User: What surface does this 66-residue minibinder cover on its target, a bacterial phytanoyl-CoA dioxygenase family protein?

Target: MPVWAGDDRVEIVPDIQVGVTQAIQIQPGQGDQRLHCDDSSFLWRHPDYGREGRLQIMVAVSDFSEENGGTLVIPGSHLWDDERGPRREEAVSTCMRAGSALIWIGSTYHGGGDNSSDAPRTGLTMAFDLACLRQEENQFLSIPRDKLLGLSEEIQRLLGWGSGENLMGYVERDGQMVDAHVLLEKRSRPAHRALTEAEPGSAPTFPCRGVFP

Starting binder: SITEKYRTFYIEKDFVDDDLSEDDLQTIKLFEELLQPYGFSDEDNEDPARRLLIAYKIIKRVLIGQ

In silico complex, binder last:
Amino acid sequence: MPVWAGDDRVEIVPDIQVGVTQAIQIQPGQGDQRLHCDDSSFLWRHPDYGREGRLQIMVAVSDFSEENGGTLVIPGSHLWDDERGPRREEAVSTCMRAGSALIWIGSTYHGGGDNSSDAPRTGLTMAFDLACLRQEENQFLSIPRDKLLGLSEEIQRLLGWGSGENLMGYVERDGQMVDAHVLLEKRSRPAHRALTEAEPGSAPTFPCRGVFP
Amino acid sequence: SITEKYRTFYIEKDFVDDDLSEDDLQTIKLFEELLQPYGFSDEDNEDPARRLLIAYKIIKRVLIGQ
């Protein structure tokens, strides 16, 4: 995206980050989710802003059907202005076998369908956002540090531990802006630090792990 | 197959991208690592990771213009 820097027209390309990861299960008898746009959390107004900040994927872990709460989508709703709201009768159910995936953009109206079947419907969803946006899941707090340190650098950056070309995510060290990833680089613990039974364990593992028994 | 309509994409379970680059294969491994806490089998983890790769490529095209 071009911006002005004094007399120069400079190109800035933001990075991509994970905004949220969830395992979502719709139980038998559970009603539908209210139709919504995910980018309303960014307070983006369409068409005025004229761009997308999120791409969401739902991977079917179990079969999706109209009966069991397959994802509802309103086709073409990304073209709407803010003057109309979604109606349930405008939505279509996603029918797809386990292993299939549905991808939509942050301005598309969607929601979980109602499950009138006798079995749970399970999906794995992930949002990919422009890295200049605040992550919907506070992954800095929700991912235990020892778990995070066990991930590759590339994943740590995708979870927000790094600065992009848009100058978001730096830390200050010795009077200089440096890549936030330096906070995750090797820091020796003092050899005299006791390993105690009372030392706090890691925070819980990545959210939603318990949804897959 | 991958079907696109109204900036909504549907990927069938049997879709296999046979034009994966070396960088694409590395990206799949990164997504497998990210998905590990969710307890998918190796076979299941590979399939979701390939779906995440497709989403990742789409977002680069749609949101960044790459």

Advisor: It covers a largely hydrophobic sheet and the neighboring loops and helices. A binder strand pairs with target Ala101 and Ile103, while two binder helices lie across residues including the target's Leu55, Leu124 and Phe128. All structures and binding effects here are computed, not measured.

User: Tell me plainly whether E12Y helps or harms binding.

Advisor: It harms predicted binding severely. The binder's loop residue Glu12 only grazes target Ser100, yet with tyrosine the binder cannot be placed reliably. That faint contact doesn't explain the loss.

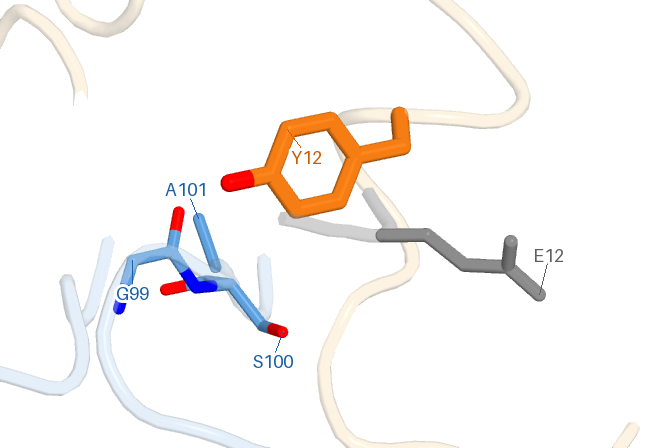
E12Y overlaid on the earlier pose, with the old side chain gray, the new one orange, and target Gly99, Ser100 and Ala101 blue. The close-ups each come from a single predicted structure, whose polar contacts are dashed; some don't hold up in repeat predictions, and the text doesn't count them.

User: Say whether Y10N raises binding.

Advisor: It doesn't; predicted binding falls sharply. Tyr10, on the binder's strand, rests against target Met96 and Ser100. Small, polar asparagine probably cannot replace the ring against methionine, and no dependable bound arrangement emerges.

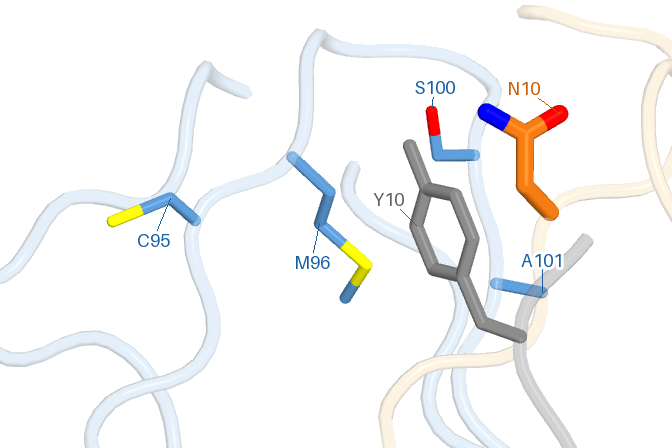
Y10N overlaid on the earlier pose, beside target Cys95, Met96, Ser100 and Ala101.

User: Give me a call on F9Y with F31Y: keep, cut, or indifferent?

Advisor: Cut; modelled binding worsens. Binder strand position 9 still pairs with target Ile103, and position 31 in the first helix still meets target Phe128. However, binder Ala55 and Tyr56 lose Phe128, while binder Val62 gains target Glu52. Hydroxyls may suit this nonpolar surface poorly, but neither replacement can be blamed alone.

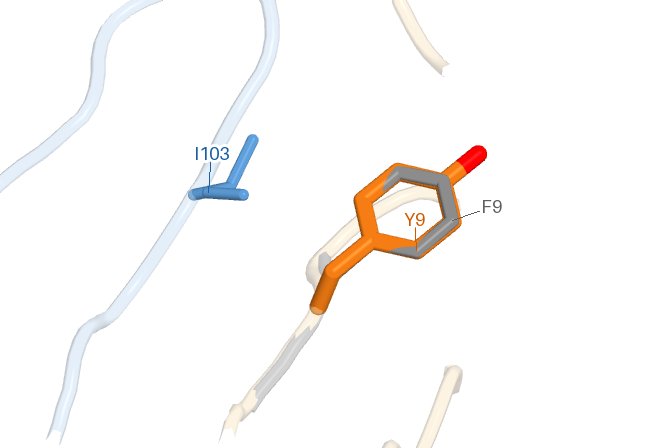
F9Y beside target Ile103.

User: Would you expect Y10L to loosen the binder's hold?

Advisor: Yes, the predicted hold loosens. Leucine retains target Met96 but loses Ser100, and binder Glu33 and Tyr56 lose target Leu151 and Ile16, respectively. Since asparagine fares worse still, hydrophobicity seems to do part of the job here, with tyrosine's longer reach adding more.

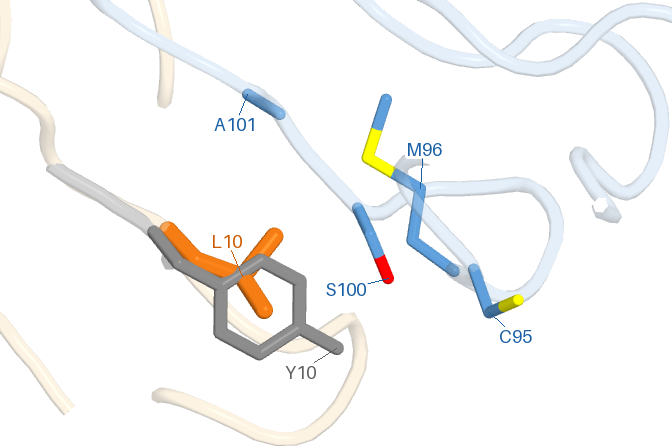
Y10L beside target Cys95, Met96, Ser100 and Ala101.

User: Does K13I with Y56H help or harm?

Advisor: It harms greatly, by prediction. The binder's loop residue Lys13 touches target Arg97 and Gly99 and makes a backbone hydrogen bond to Ser100, while Tyr56 in its second helix covers target Ile16 and Phe128. The variant has no trustworthy placement, so the damage could come from either site.

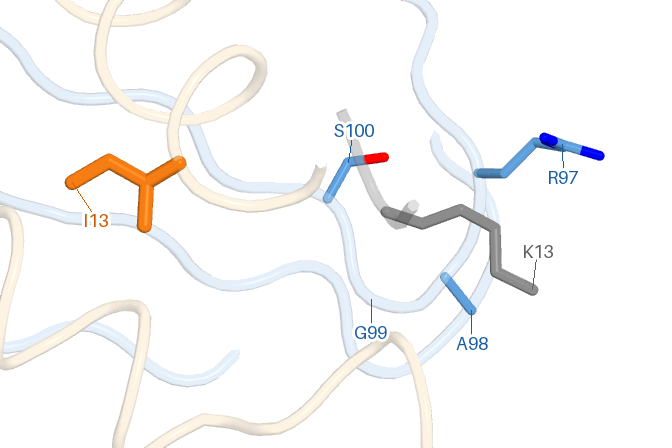
K13I overlaid on the earlier pose, near target Arg97, Ala98, Gly99 and Ser100.

User: Does F9W raise binding?

Advisor: It does in the prediction, making this the best design so far. Tryptophan preserves phenylalanine's packing and backbone hydrogen bond with target Ile103, and also reaches target Leu55 and Ile105. The larger ring probably fills hydrophobic space that neither phenylalanine nor tyrosine spans.

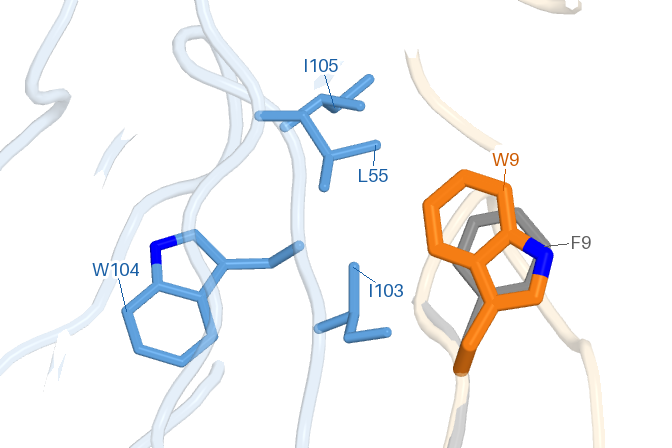
F9W among target Leu55, Ile103, Trp104 and Ile105.

User: What's the call on E46M: keep, cut, or indifferent?

Advisor: Indifferent; computed binding is flat, so Glu46 stays. From the binder's second helix it touches target Gly99, which methionine only brushes. Glycine offers little surface for a hydrophobic side chain.

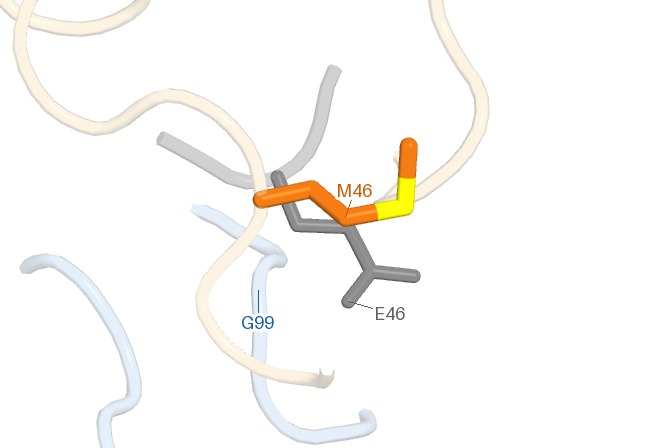
E46M near target Gly99.

User: Would you expect I59A to loosen the hold?

Advisor: No, the modelled hold tightens, and Ala59 joins Trp9 in the best design so far. This second-helix position gives up target Ile16 but retains Leu55 and Phe128. Binder Lys60 now reaches Ile16, binder Leu63 meets target Asp129, and binder Tyr38 hydrogen-bonds to the backbone of target Thr21, although binder Ile11 loses target Ile103. Replacing a branched side chain with helix-friendly alanine may let the helix settle better.

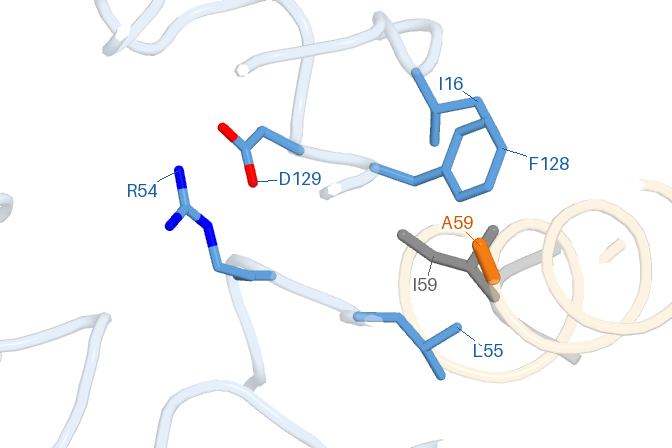
I59A among target Ile16, Arg54, Leu55, Phe128 and Asp129.

User: Tell me whether E12K helps or harms.

Advisor: Neither, really, as predicted binding goes, so Glu12 remains. Both side chains merely skim target Ser100, suggesting that the sign of the charge matters little in this spot.

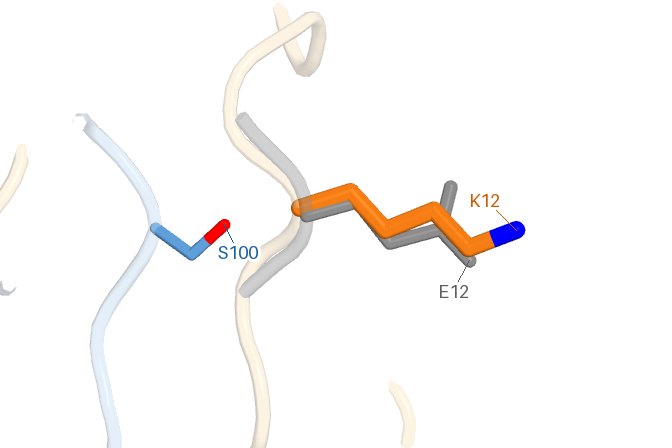
E12K near target Ser100.

User: Say whether R51F raises binding.

Advisor: It doesn't; expected binding is level, and the binder keeps Arg51 in its second helix. Arginine lies against target Val59 and Ala101 and hydrogen-bonds to the Gly99 backbone. Phenylalanine contacts target Ser100 and Ala101, so ring packing may offset the lost bond.

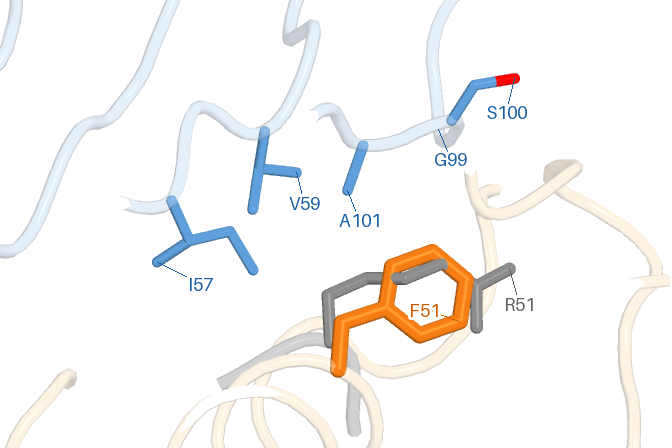
R51F beside target Ile57, Val59, Gly99, Ser100 and Ala101.

User: And E12Y, now alongside Trp9 and Ala59: keep, cut, or indifferent?

Advisor: Cut; predicted binding is far worse. Where glutamate grazes target Ser100, tyrosine pairs backbone to backbone with target Ala101. Binder Thr8 leaves target Leu102 and takes over target His78 and Ile105 from binder Arg7. This suggests that tyrosine, unlike glutamate or lysine, encourages the strand to slip by one residue into a poorer alignment.

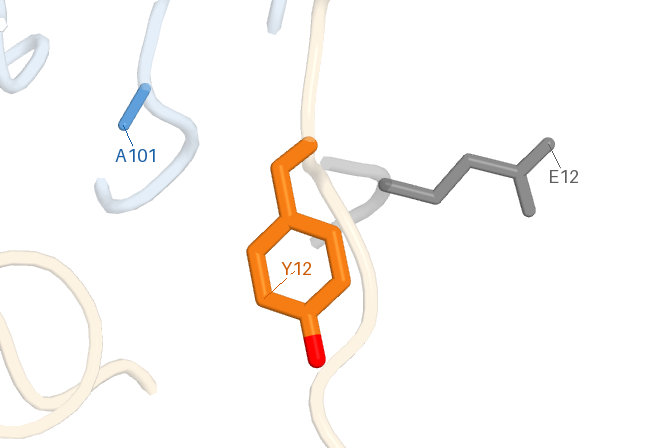
E12Y beside target Ala101, with the old binder overlaid on the new pose.

User: Would L30D with P48I loosen the hold?

Advisor: No, it is predicted to tighten, and both enter the best design so far. In the binder's first helix, Leu30 touches target Glu154 and Ile155. Aspartate contacts target Leu151 and Ile155 and hydrogen-bonds to both the backbone and side chain of Ser152, which leucine's side chain cannot do.

In the second helix, Pro48 scarcely reaches target Val59 and Leu124, whereas isoleucine sits against both hydrophobic residues. Binder Phe31 also gains target Met126, binder Leu34 moves from Met126 to Leu151, and binder Glu33 adds a backbone hydrogen bond with target Lys147. Either replacement, or both, could account for the gain.

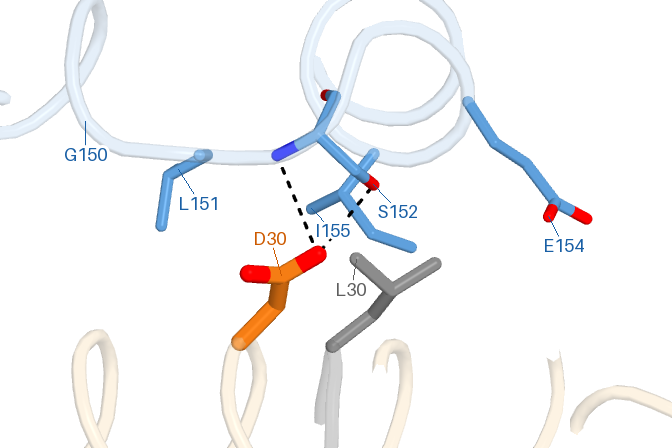
L30D beside target Gly150, Leu151, Ser152, Glu154 and Ile155.

User: Plainly, does R7N help or harm?

Advisor: Neither; modelled binding hardly moves, so Arg7 stays. Asparagine keeps this binder loop against target His78 and Ile105 and adds a hydrogen bond to His78. That bond may simply replace one with water.

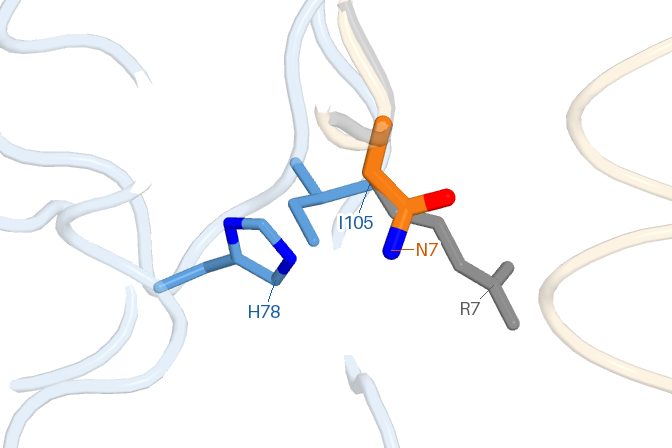
R7N beside target His78 and Ile105.

User: Does R50E raise binding?

Advisor: It doesn't; predicted binding is flat, and Arg50 is retained. Neither side chain at this second-helix position contacts the target consistently, which probably explains why reversing the charge does so little.

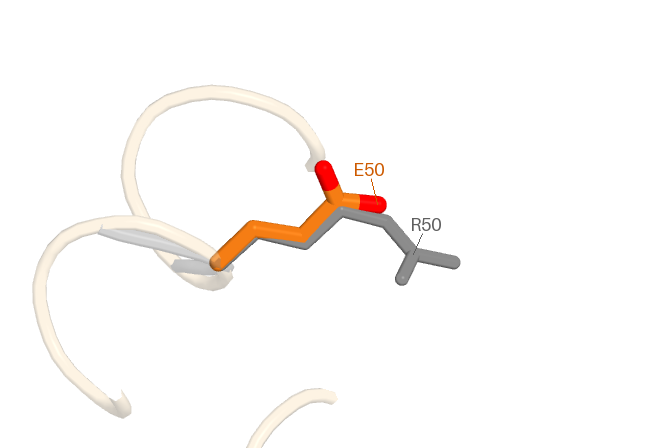
R50E, with no target residue close enough to be drawn.

User: Give me a call on Y6L.

Advisor: Indifferent; computed binding is about the same, so Tyr6 stays. Both residues rest this binder loop on target Pro75 and Gly76, a contact that apparently needs no aromatic ring.

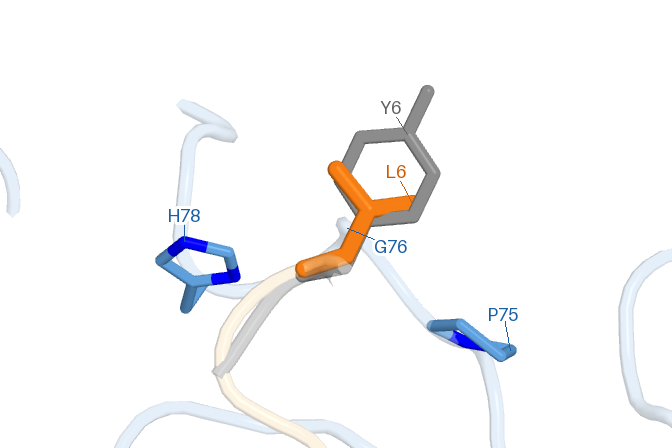
Y6L near target Pro75, Gly76 and His78.

User: Would you expect Y6H with A59W to loosen the hold?

Advisor: No, the predicted hold is essentially unchanged, and neither is carried forward. Histidine keeps target Pro75 and Gly76. Tryptophan extends beyond alanine's partners, Leu55 and Phe128, to target Ile16, Glu52 through Arg54, Asp129 and Leu130, and hydrogen-bonds to the Asp129 backbone.

Nearby, binder Gln66 gains the target's Arg51 and Glu52, but binder Val62 loses target Leu55, and binder Leu63 trades target Glu52 and Gly53 for Leu130. The ring may partly be taking over its neighbors' work, though its effect cannot be separated from histidine's.

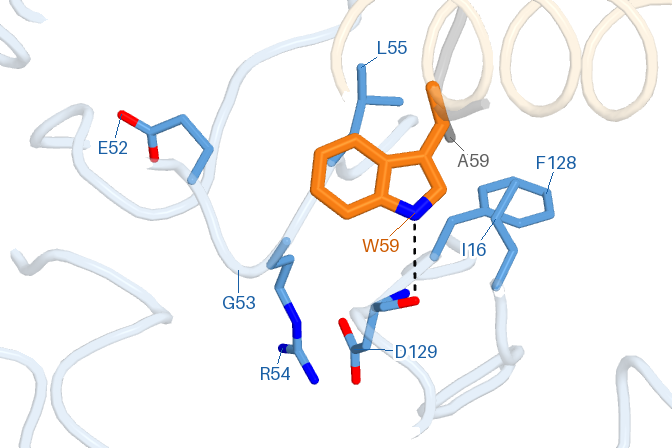
A59W among target Ile16, Glu52, Gly53, Arg54, Leu55, Phe128 and Asp129.

User: Tell me whether R7G with K13Y helps or harms.

Advisor: Neither, really, in the prediction, so the pair is left out. Glycine only brushes arginine's target partners, His78 and Ile105, and binder Tyr6 loses target Gly76. Tyr13 preserves lysine's contacts while replacing a close approach of positive charges with a hydrogen bond to target Arg97. A loss and a gain may cancel, or both may be minor.

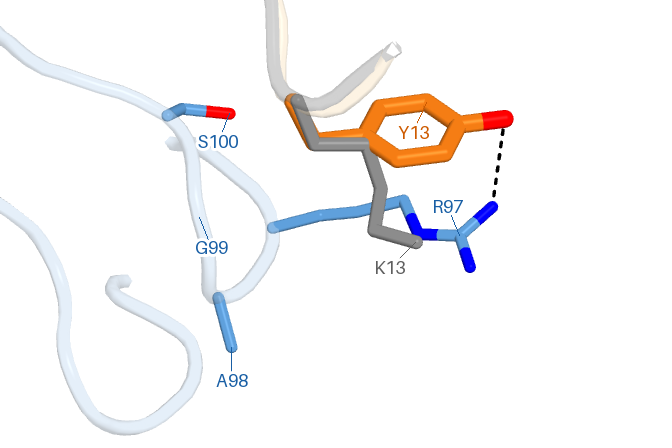
K13Y beside target Arg97, Ala98, Gly99 and Ser100.

User: Which design comes out best overall?

Advisor: The one carrying F9W, L30D, P48I and I59A. Its predicted binding is far better than the starting design's, and its interface is modelled with confidence.

Final binder: SITEKYRTWYIEKDFVDDDLSEDDLQTIKDFEELLQPYGFSDEDNEDIARRLLIAYKIAKRVLIGQ

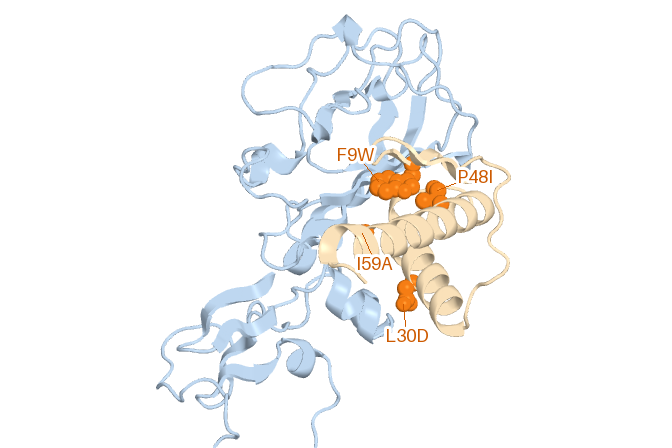
The whole final complex, with the target pale blue, the binder pale orange and the side chains that differ from the start as orange spheres.

User: What does this target want from a binder?

Advisor: The predictions favor a strand paired with target Ile103 and Ala101 through binder positions 9 and 11. Tryptophan at 9 covers the adjacent hydrophobic patch, and tyrosine at 10 suits target Met96 and Ser100.

Over the target's sheet, they favor nonpolar side chains such as the binder's Phe31, Leu35, Phe40, Ile48, Leu52 and Ala55, with alanine preferred to isoleucine at 59. At the rim, binder Asp30 offers hydrogen bonds to target Ser152, although its benefit is seen only together with Ile48. Binder positions 6, 7, 46, 50 and 51 appear more forgiving.

They argue against tyrosine at 12, asparagine or leucine at 10, and the pairs F9Y with F31Y and K13I with Y56H. Extra contacts alone do not guarantee stronger predicted binding, particularly when they displace existing ones.